Mutating a minibinder against an Actinomycetes IPT/TIG domain-containing protein

Target, the IPT/TIG domain-containing protein from an Actinomycetes bacterium (possibly a single domain of it): MEITATREGYATLALLSPATARIHDNVLEPKVALDREKVRAGAKLTVTGAGLTPGDAYALRLWPDELASAVADEFGEIRVRVAIPAAAELGERRIKLVAPDGTVLTATVEVLPAER

Starting minibinder, 94 residues: GKKRRDYTLTIKNVKVTKKGDVTVYTFDVTVKDDKKVIDATVTLELDKNGRITRVTVTAPREKDRRLLLRLIMAMLRKKGFKFARPLKFTFRVQ

Structure prediction before any mutation:
Amino acid sequence: MEITATREGYATLALLSPATARIHDNVLEPKVALDREKVRAGAKLTVTGAGLTPGDAYALRLWPDELASAVADEFGEIRVRVAIPAAAELGERRIKLVAPDGTVLTATVEVLPAER
Amino acid sequence: GKKRRDYTLTIKNVKVTKKGDVTVYTFDVTVKDDKKVIDATVTLELDKNGRITRVTVTAPREKDRRLLLRLIMAMLRKKGFKFARPLKFTFRVQ
């Protein structure tokens, strides 16, 4: 059933009132993932977050740098493409996605020397 | 393999105001499962193209923030609302 709510010539938006919706919440643990296991200093990689709280701002970090800040979308997801600093320490490194409440999500990447 | 919980969201007291090109919807929502009932108030701001630019949720307890934001966004998507980018969120405890 579709019920139109209207007030004084407004464009109509069909919010159902009283309306009941059943919503399935897949209880997804927050996670962060990378599109690559290895990346050269100065090169880019894609960082994705899932199971996040919609609307929360997350800090993306690779110590000592903050690479980006992103807000989780209406699906609780983040997708950002970032460059690894050219001066980044090499070897096995941790990419961190930090929630407003301080919770830290971590993904591992091997940082390789920059291309000549 | 993911654990799933079902909730019933009931919308009441829908109010609509238009100020210039911005449309504002305010409504109450009751979120219910087999164990609990949470009452919240939702305000949506929509741009001239009908896309939601801001979602404000007011609820009694901060601990329900993640659940409410996830469920309310899911409900809005199910109802066919479109969202602007960037989308702004505000959560208030009251």

All the structures and binding changes below come from computational prediction, and none has been measured.

The first trial makes R66F in the starting design, which serves as the template (the best design so far). The binder's Arg66 sits in a helix, hydrogen bonding to the target's Thr53 and the backbone of Leu28, Gly51 and Leu52. With R66F, predicted affinity falls. The mutant cannot be placed reliably on the target, so there are no new contacts to read. A phenyl ring has no donors for backbone carbonyls, which is the likely problem. The template keeps arginine.

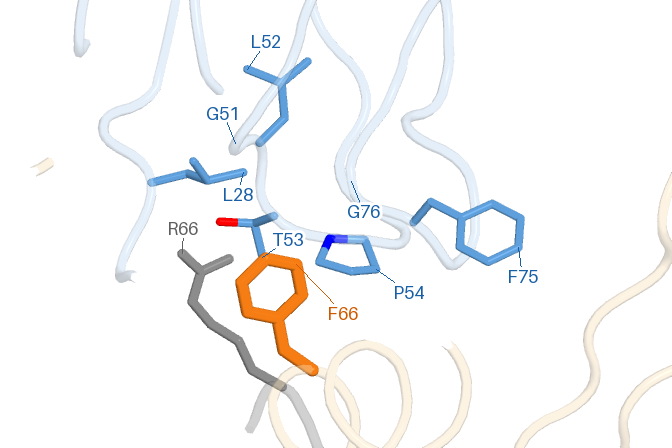
R66F near the target's Leu28, Gly51, Leu52 and Thr53, with the old side chain gray, the new one orange and target residues blue. Only one of the repeated predictions is pictured each time, with dashes for its possible hydrogen bonds; some don't hold up in repeat predictions, and the text doesn't count them.

Next door in the helix, R65E changes an arginine that forms a salt bridge with the target's Asp56. Evaluated computationally, this mutation hurts binding badly. Again no dependable pose emerges. Reversing the charge presumably trades an attraction for repulsion between two carboxylates, and the mutation is dropped.

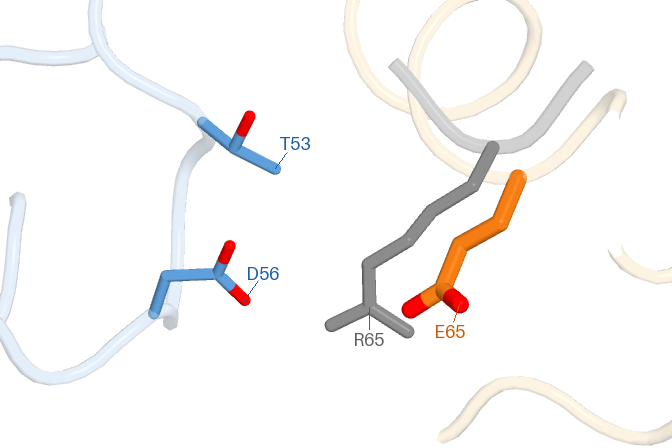
R65E with the target's Thr53 and Asp56.

V14I adds one carbon to a binder loop residue that has no consistent contact with the target. Predicted affinity shows no real departure from the template. Ile14 does reach the target's Leu16, Ser17 and Pro18, but touching them apparently adds little. Val14 stays.

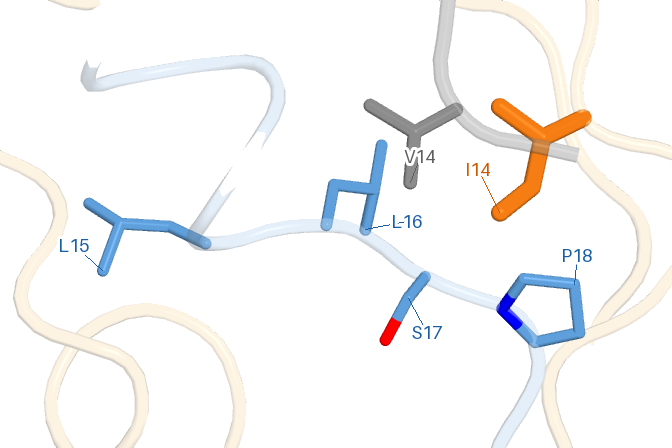
V14I beside target residues Leu15 through Pro18.

R4N shortens a residue in the binder's N-terminal loop, where the arginine rests against the target's His24. Predicted binding goes up. Asn4 keeps that contact and adds a hydrogen bond to the backbone of the target's Val27. Elsewhere, the binder's Val16 meets the target's Leu13, and its Lys79 bonds to the backbone of the target's Leu16. A short amide may suit the nearby backbone better than a long, flexible cation. This becomes the template.

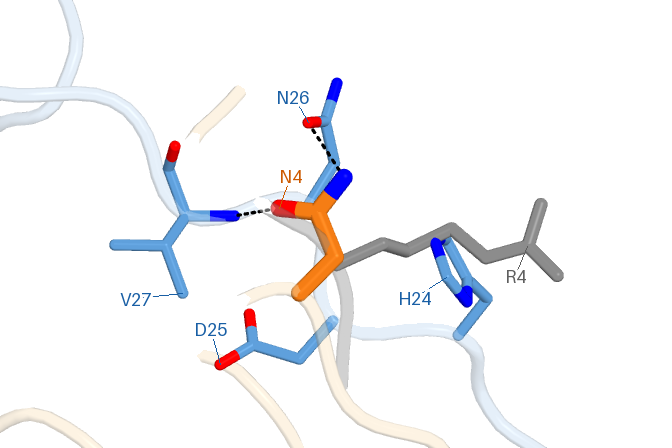
R4N beside target residues His24 through Val27.

One position earlier, K3Y replaces a lysine that only grazes the target's Val27 in this template. Introduced into this binder, it is a large setback for predicted binding. Tyr3 lies against the target's Glu29 and hydrogen bonds to it, and the binder's Phe89 picks up Glu74. However, the binder's Val16, Leu69 and Phe83 lose their respective contacts with the target's Leu13, Thr53 and Glu74. Accommodating the ring may disturb the fit well beyond this loop. Lys3 is retained.

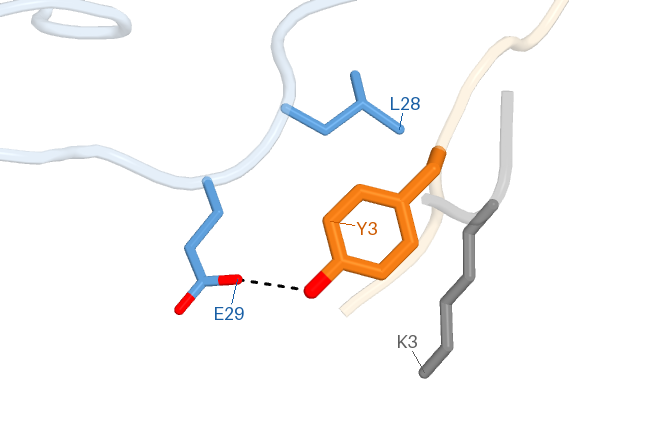
K3Y with the target's Leu28 and Glu29.

Now take L9E, K78E and K79M together. The binder's Leu9, in its first strand, pairs backbone to backbone with the target's Ala21 and touches Ile23. In the helix, Lys78 bonds to the backbone of the target's Arg22, while Lys79 touches Leu15 and Leu16 and bonds to the backbone of Leu16 and Pro18. The set is predicted to hurt binding severely. The model settles on no trustworthy arrangement. A carboxylate beside a hydrophobic residue and the loss of both lysine donors are plausible causes, but they cannot be separated. None is kept.

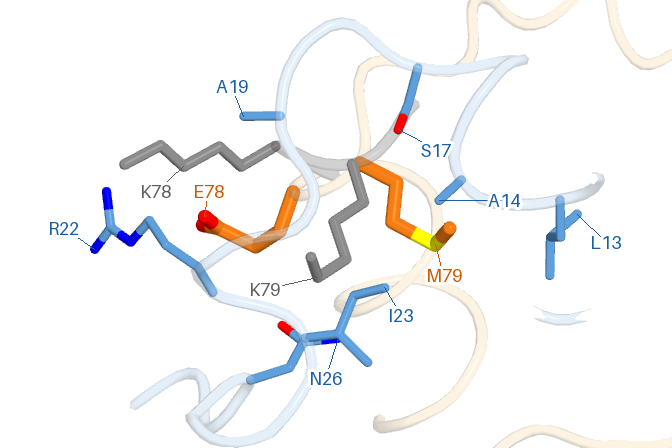
K79M and K78E near the target's Leu13, Ala14, Ser17, Ala19, Arg22 and Ile23.

R70K swaps one positive residue for another in the helix. The binder's Arg70 makes a salt bridge with the target's Asp25, bonds to the backbone of Asn26 and leans on Pro54. With R70K, expected affinity falls sharply. Lys70 makes neither polar interaction and merely brushes the target's Leu28 and Pro54. The binder's Val16 also loses the target's Leu13, and its Tyr25 loses Leu13 and Leu16. Lysine seems to bring a charge without finding a partner for it. The template is unchanged.

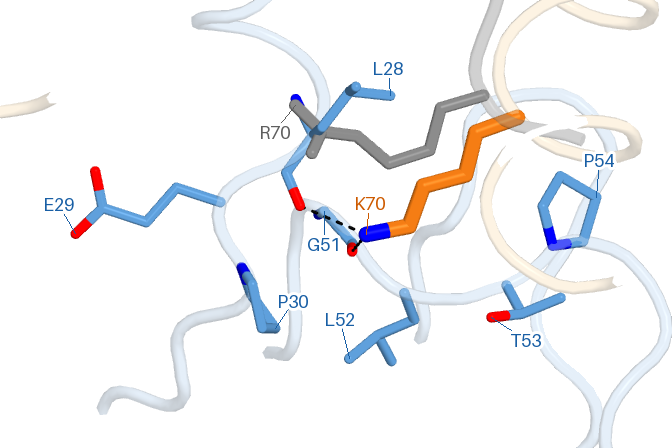
R70K among target residues Leu28 through Pro30 and Gly51 through Pro54.

L69I moves the branch point of a binder helix residue that sits against the target's Thr53. In the prediction, it neither helps nor hurts binding appreciably. Ile69 touches both Thr53 and Pro54, while the binder's Arg66 loses its bonds to the target's Leu28 and Gly51, and its Val16 loses Leu13. The gain and losses may roughly cancel, and leucine stays.

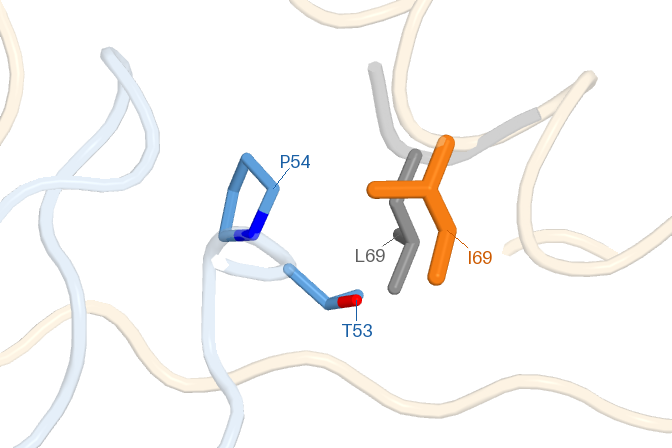
L69I with the target's Thr53 and Pro54.

R70V puts a small hydrophobic residue in place of the arginine that engages the target's Asp25, Asn26 and Pro54. Predicted affinity improves over the template. Val70 nestles against the target's Val27 and Leu28. The binder's Asp6 trades a hydrogen bond to the target's His24 for a salt bridge with Arg22, its Tyr7 reaches Leu28, and its Leu46 reaches Thr12, though its Leu9 and Val16 lose Ile23 and Leu13. Read alongside R70K, this suggests that charge alone is of little use here. Arginine can earn its place through polar bonds, but a compact nonpolar group seems to suit the neighboring hydrophobic patch better. R70V joins R4N in the template.

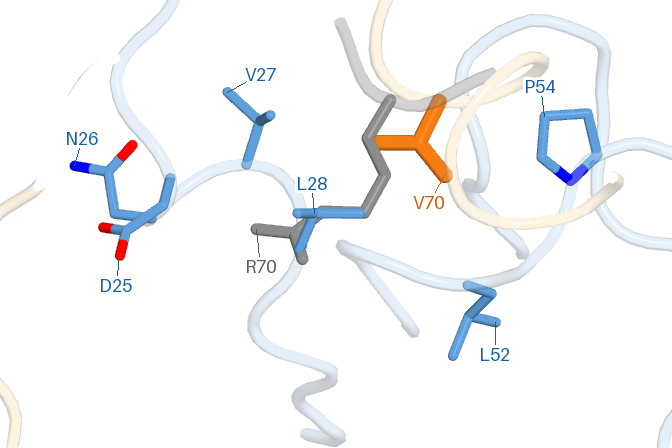
R70V with target residues Asp25 through Leu28, Leu52 and Pro54.

The next trial combines K2N, R65L and L87K. The binder's Lys2 has no lasting target contact, Arg65 pairs with the target's Asp56, and Leu87, in a loop, touches the target's Glu74. Predicted binding goes down a long way. The complex is too uncertain to read contacts from. Losing the Asp56 salt bridge would fit the R65E result, but either of the other mutations could contribute. All three are discarded.

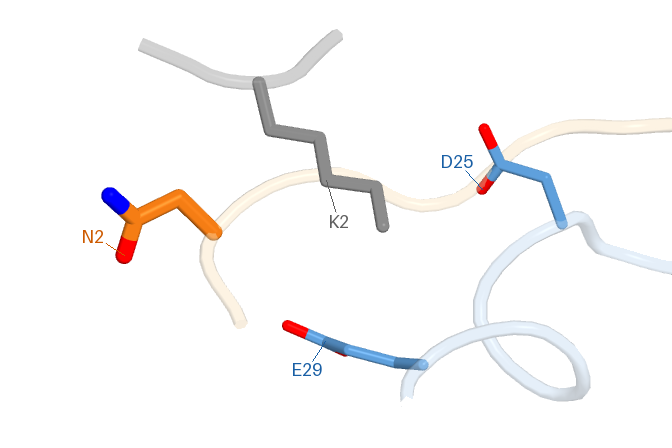
K2N near the target's Asp25 and Glu29, with the variant laid onto the earlier design's pose.

M73H alters a binder helix residue lying across the target's Glu74 and Phe75. It proves a major setback for modelled binding. His73 holds on to Phe75 alone, which the binder's Leu87 now also touches. Further along the helix, Arg65 loses its salt bridge with the target's Asp56, and Arg66 lets go of Thr53. A rigid, polar ring probably cannot fit where flexible methionine does, unsettling the helix's other contacts. Met73 remains.

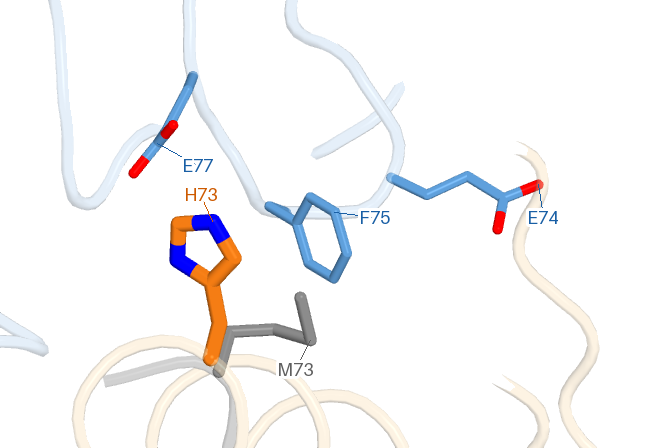
M73H with the target's Glu74, Phe75 and Glu77.

Let's look at R66M. In the current template, the binder's Arg66 hydrogen bonds to the target's Thr53 and the backbone of Leu28 and Gly51. The mutation is predicted to hurt binding. Met66 touches Leu28 and Gly51 without those bonds, and the pose shifts. The strand pairing slips by two residues: the binder's Lys3 and Arg5 now pair with the target's Asp25 and Ile23, displacing its Tyr7. Since phenylalanine also fares worse, this site appears to want hydrogen bond donors more than hydrophobic bulk. Arg66 stays.

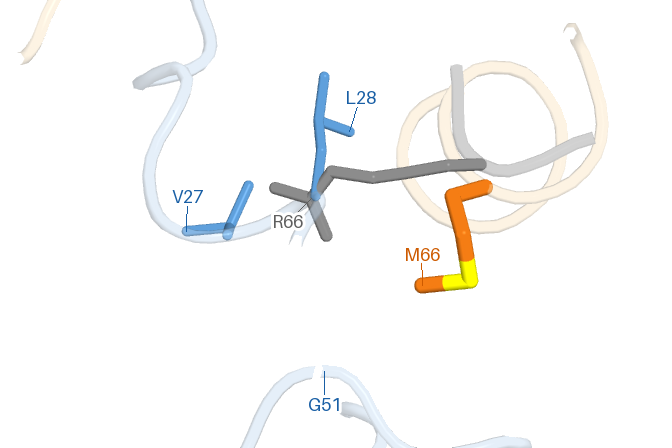
R66M with the target's Val27, Leu28 and Gly51, with the old binder laid onto the new pose.

V14E puts a charge on the binder loop residue that now skims the target's Leu16. With V14E, computed affinity falls. Glu14 contacts the target's Leu13 and Leu16, and the binder's Ile11 also reaches Leu16, but its Leu46 and Met75 lose Thr12 and Ala21. Isoleucine is tolerated here, so the likely cost is holding a carboxylate against leucines, away from water. The mutation is not kept.

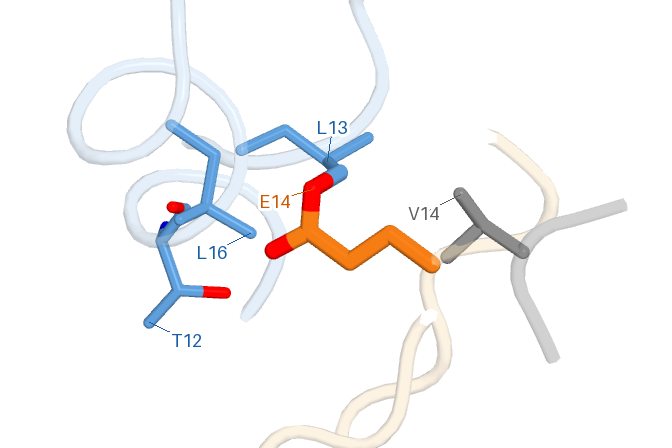
V14E with the target's Thr12, Leu13 and Leu16.

I11V, L46F and L87P arrive together. The binder's Ile11 touches the target's Ala19 and pairs with its backbone, Leu46, in another strand, touches Thr12, and Leu87 touches Glu74. Evaluated as a set, they help predicted binding. Val11 keeps both interactions with Ala19, Phe46 has no persistent target contact, and Pro87 only just reaches Glu74. The binder's Lys79 also loses a bond to the backbone of the target's Pro18. These contacts don't explain the gain, and no single mutation can be credited. All three enter the template.

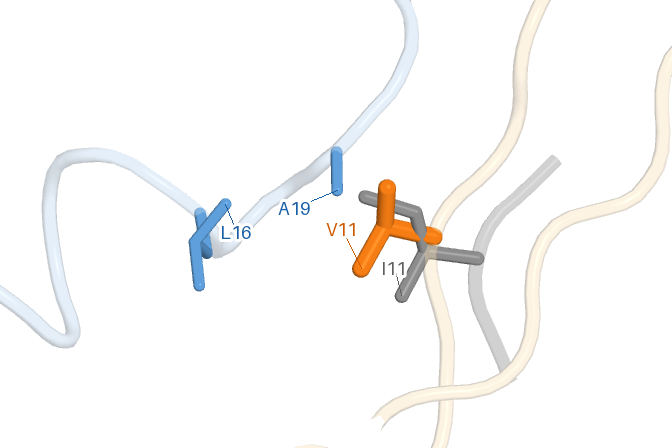
I11V with the target's Leu16 and Ala19.

T10L changes a residue in the binder's first strand that has only marginal contact with the target's Ala19 and Thr20. Predicted affinity is about level with the template. Leu10 is just as loosely engaged with both, so this side chain probably contributes little to the interface. Thr10 stays.

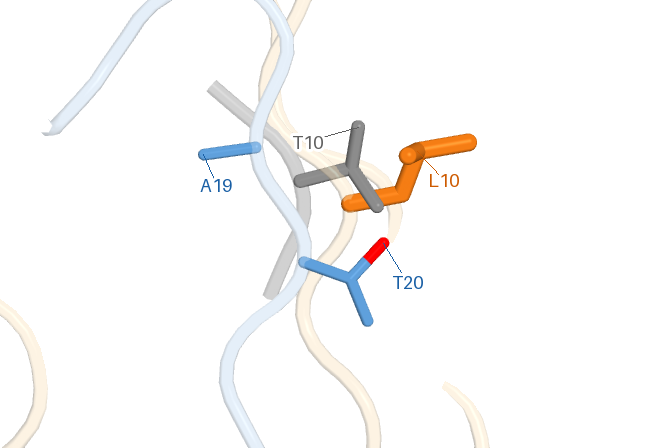
T10L with the target's Ala19 and Thr20.

Another trial groups Y7Q, L71W and K78D. The binder's Tyr7 pairs with the backbone of the target's Ile23 and lies against Asp25 and Leu28, its Leu71 touches Ile23, and its Lys78 bonds to the backbone of Arg22. Predicted binding drops steeply. Gln7 keeps only the backbone pairing, Trp71 touches Ile23 and Leu28, and Asp78 makes no stable contact. Despite some new contacts elsewhere, the binder's Arg5 loses its pairing with the target's Asp25, and its Arg66 loses the bond to Thr53. Lost aromatic packing, crowding by tryptophan and the missing lysine donor could each matter. The set is rejected.

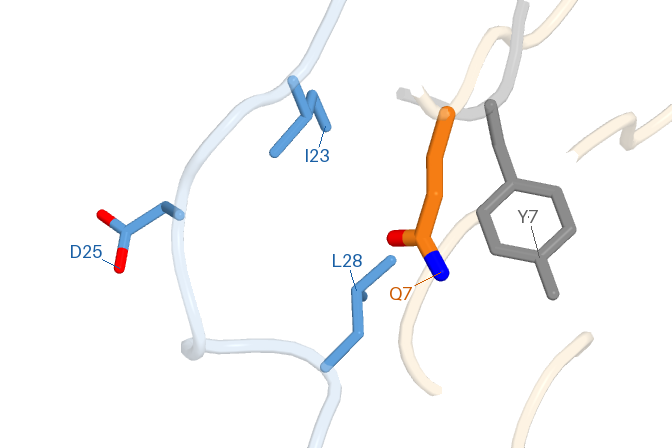
Y7Q with the target's Ile23, Asp25 and Leu28.

The best design overall carries R4N, I11V, L46F, R70V and L87P. It is predicted to bind far better than the starting design, with a confidently modelled interface.

Final sequence: GKKNRDYTLTVKNVKVTKKGDVTVYTFDVTVKDDKKVIDATVTLEFDKNGRITRVTVTAPREKDRRLLLVLIMAMLRKKGFKFARPPKFTFRVQ

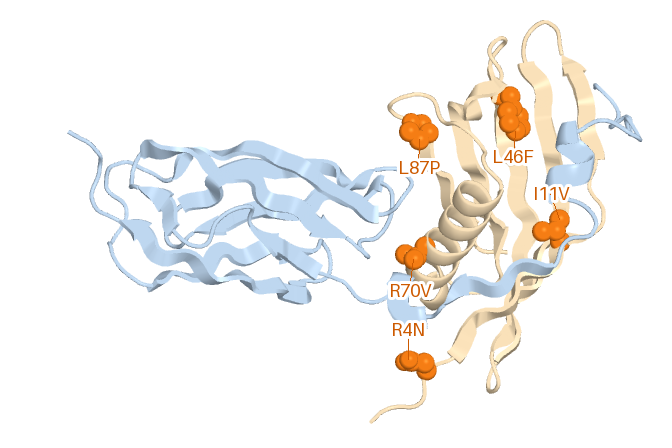
The whole final complex, with the target pale blue, the binder pale orange and the side chains that differ from the start as orange spheres.

The predictions favor a binder that lays a strand along the target and braces it with a helix. The binder's Arg5, Tyr7, Leu9 and Val11 pair through their backbones with the target's Asp25, Ile23, Ala21 and Ala19, and its Asp6 adds a salt bridge to Arg22. Ahead of that strand, asparagine is favored over arginine at position 4, and lysine over tyrosine at position 3.

On the binder's helix, the predictions favor arginine at 65 for the target's Asp56, and arginine at 66 for Thr53 and the nearby backbone. Position 70 does best with a small hydrophobic side chain against the target's Val27 and Leu28, and position 73 prefers flexible methionine to histidine near Glu74. Binder positions 10, 14 and 69 tolerate the aliphatic swaps tried, without gain. Tyr7, Leu9, Leu71, Lys78 and Lys79 are sensible to keep, though they change only in groups, as do the three residues adopted at 11, 46 and 87.

The changes to avoid, by these predictions, are an acid facing the target's Asp56 or its Leu13 and Leu16, a hydrophobic replacement for the binder's Arg66, and lysine at 70, where preserving the charge does not preserve the interactions.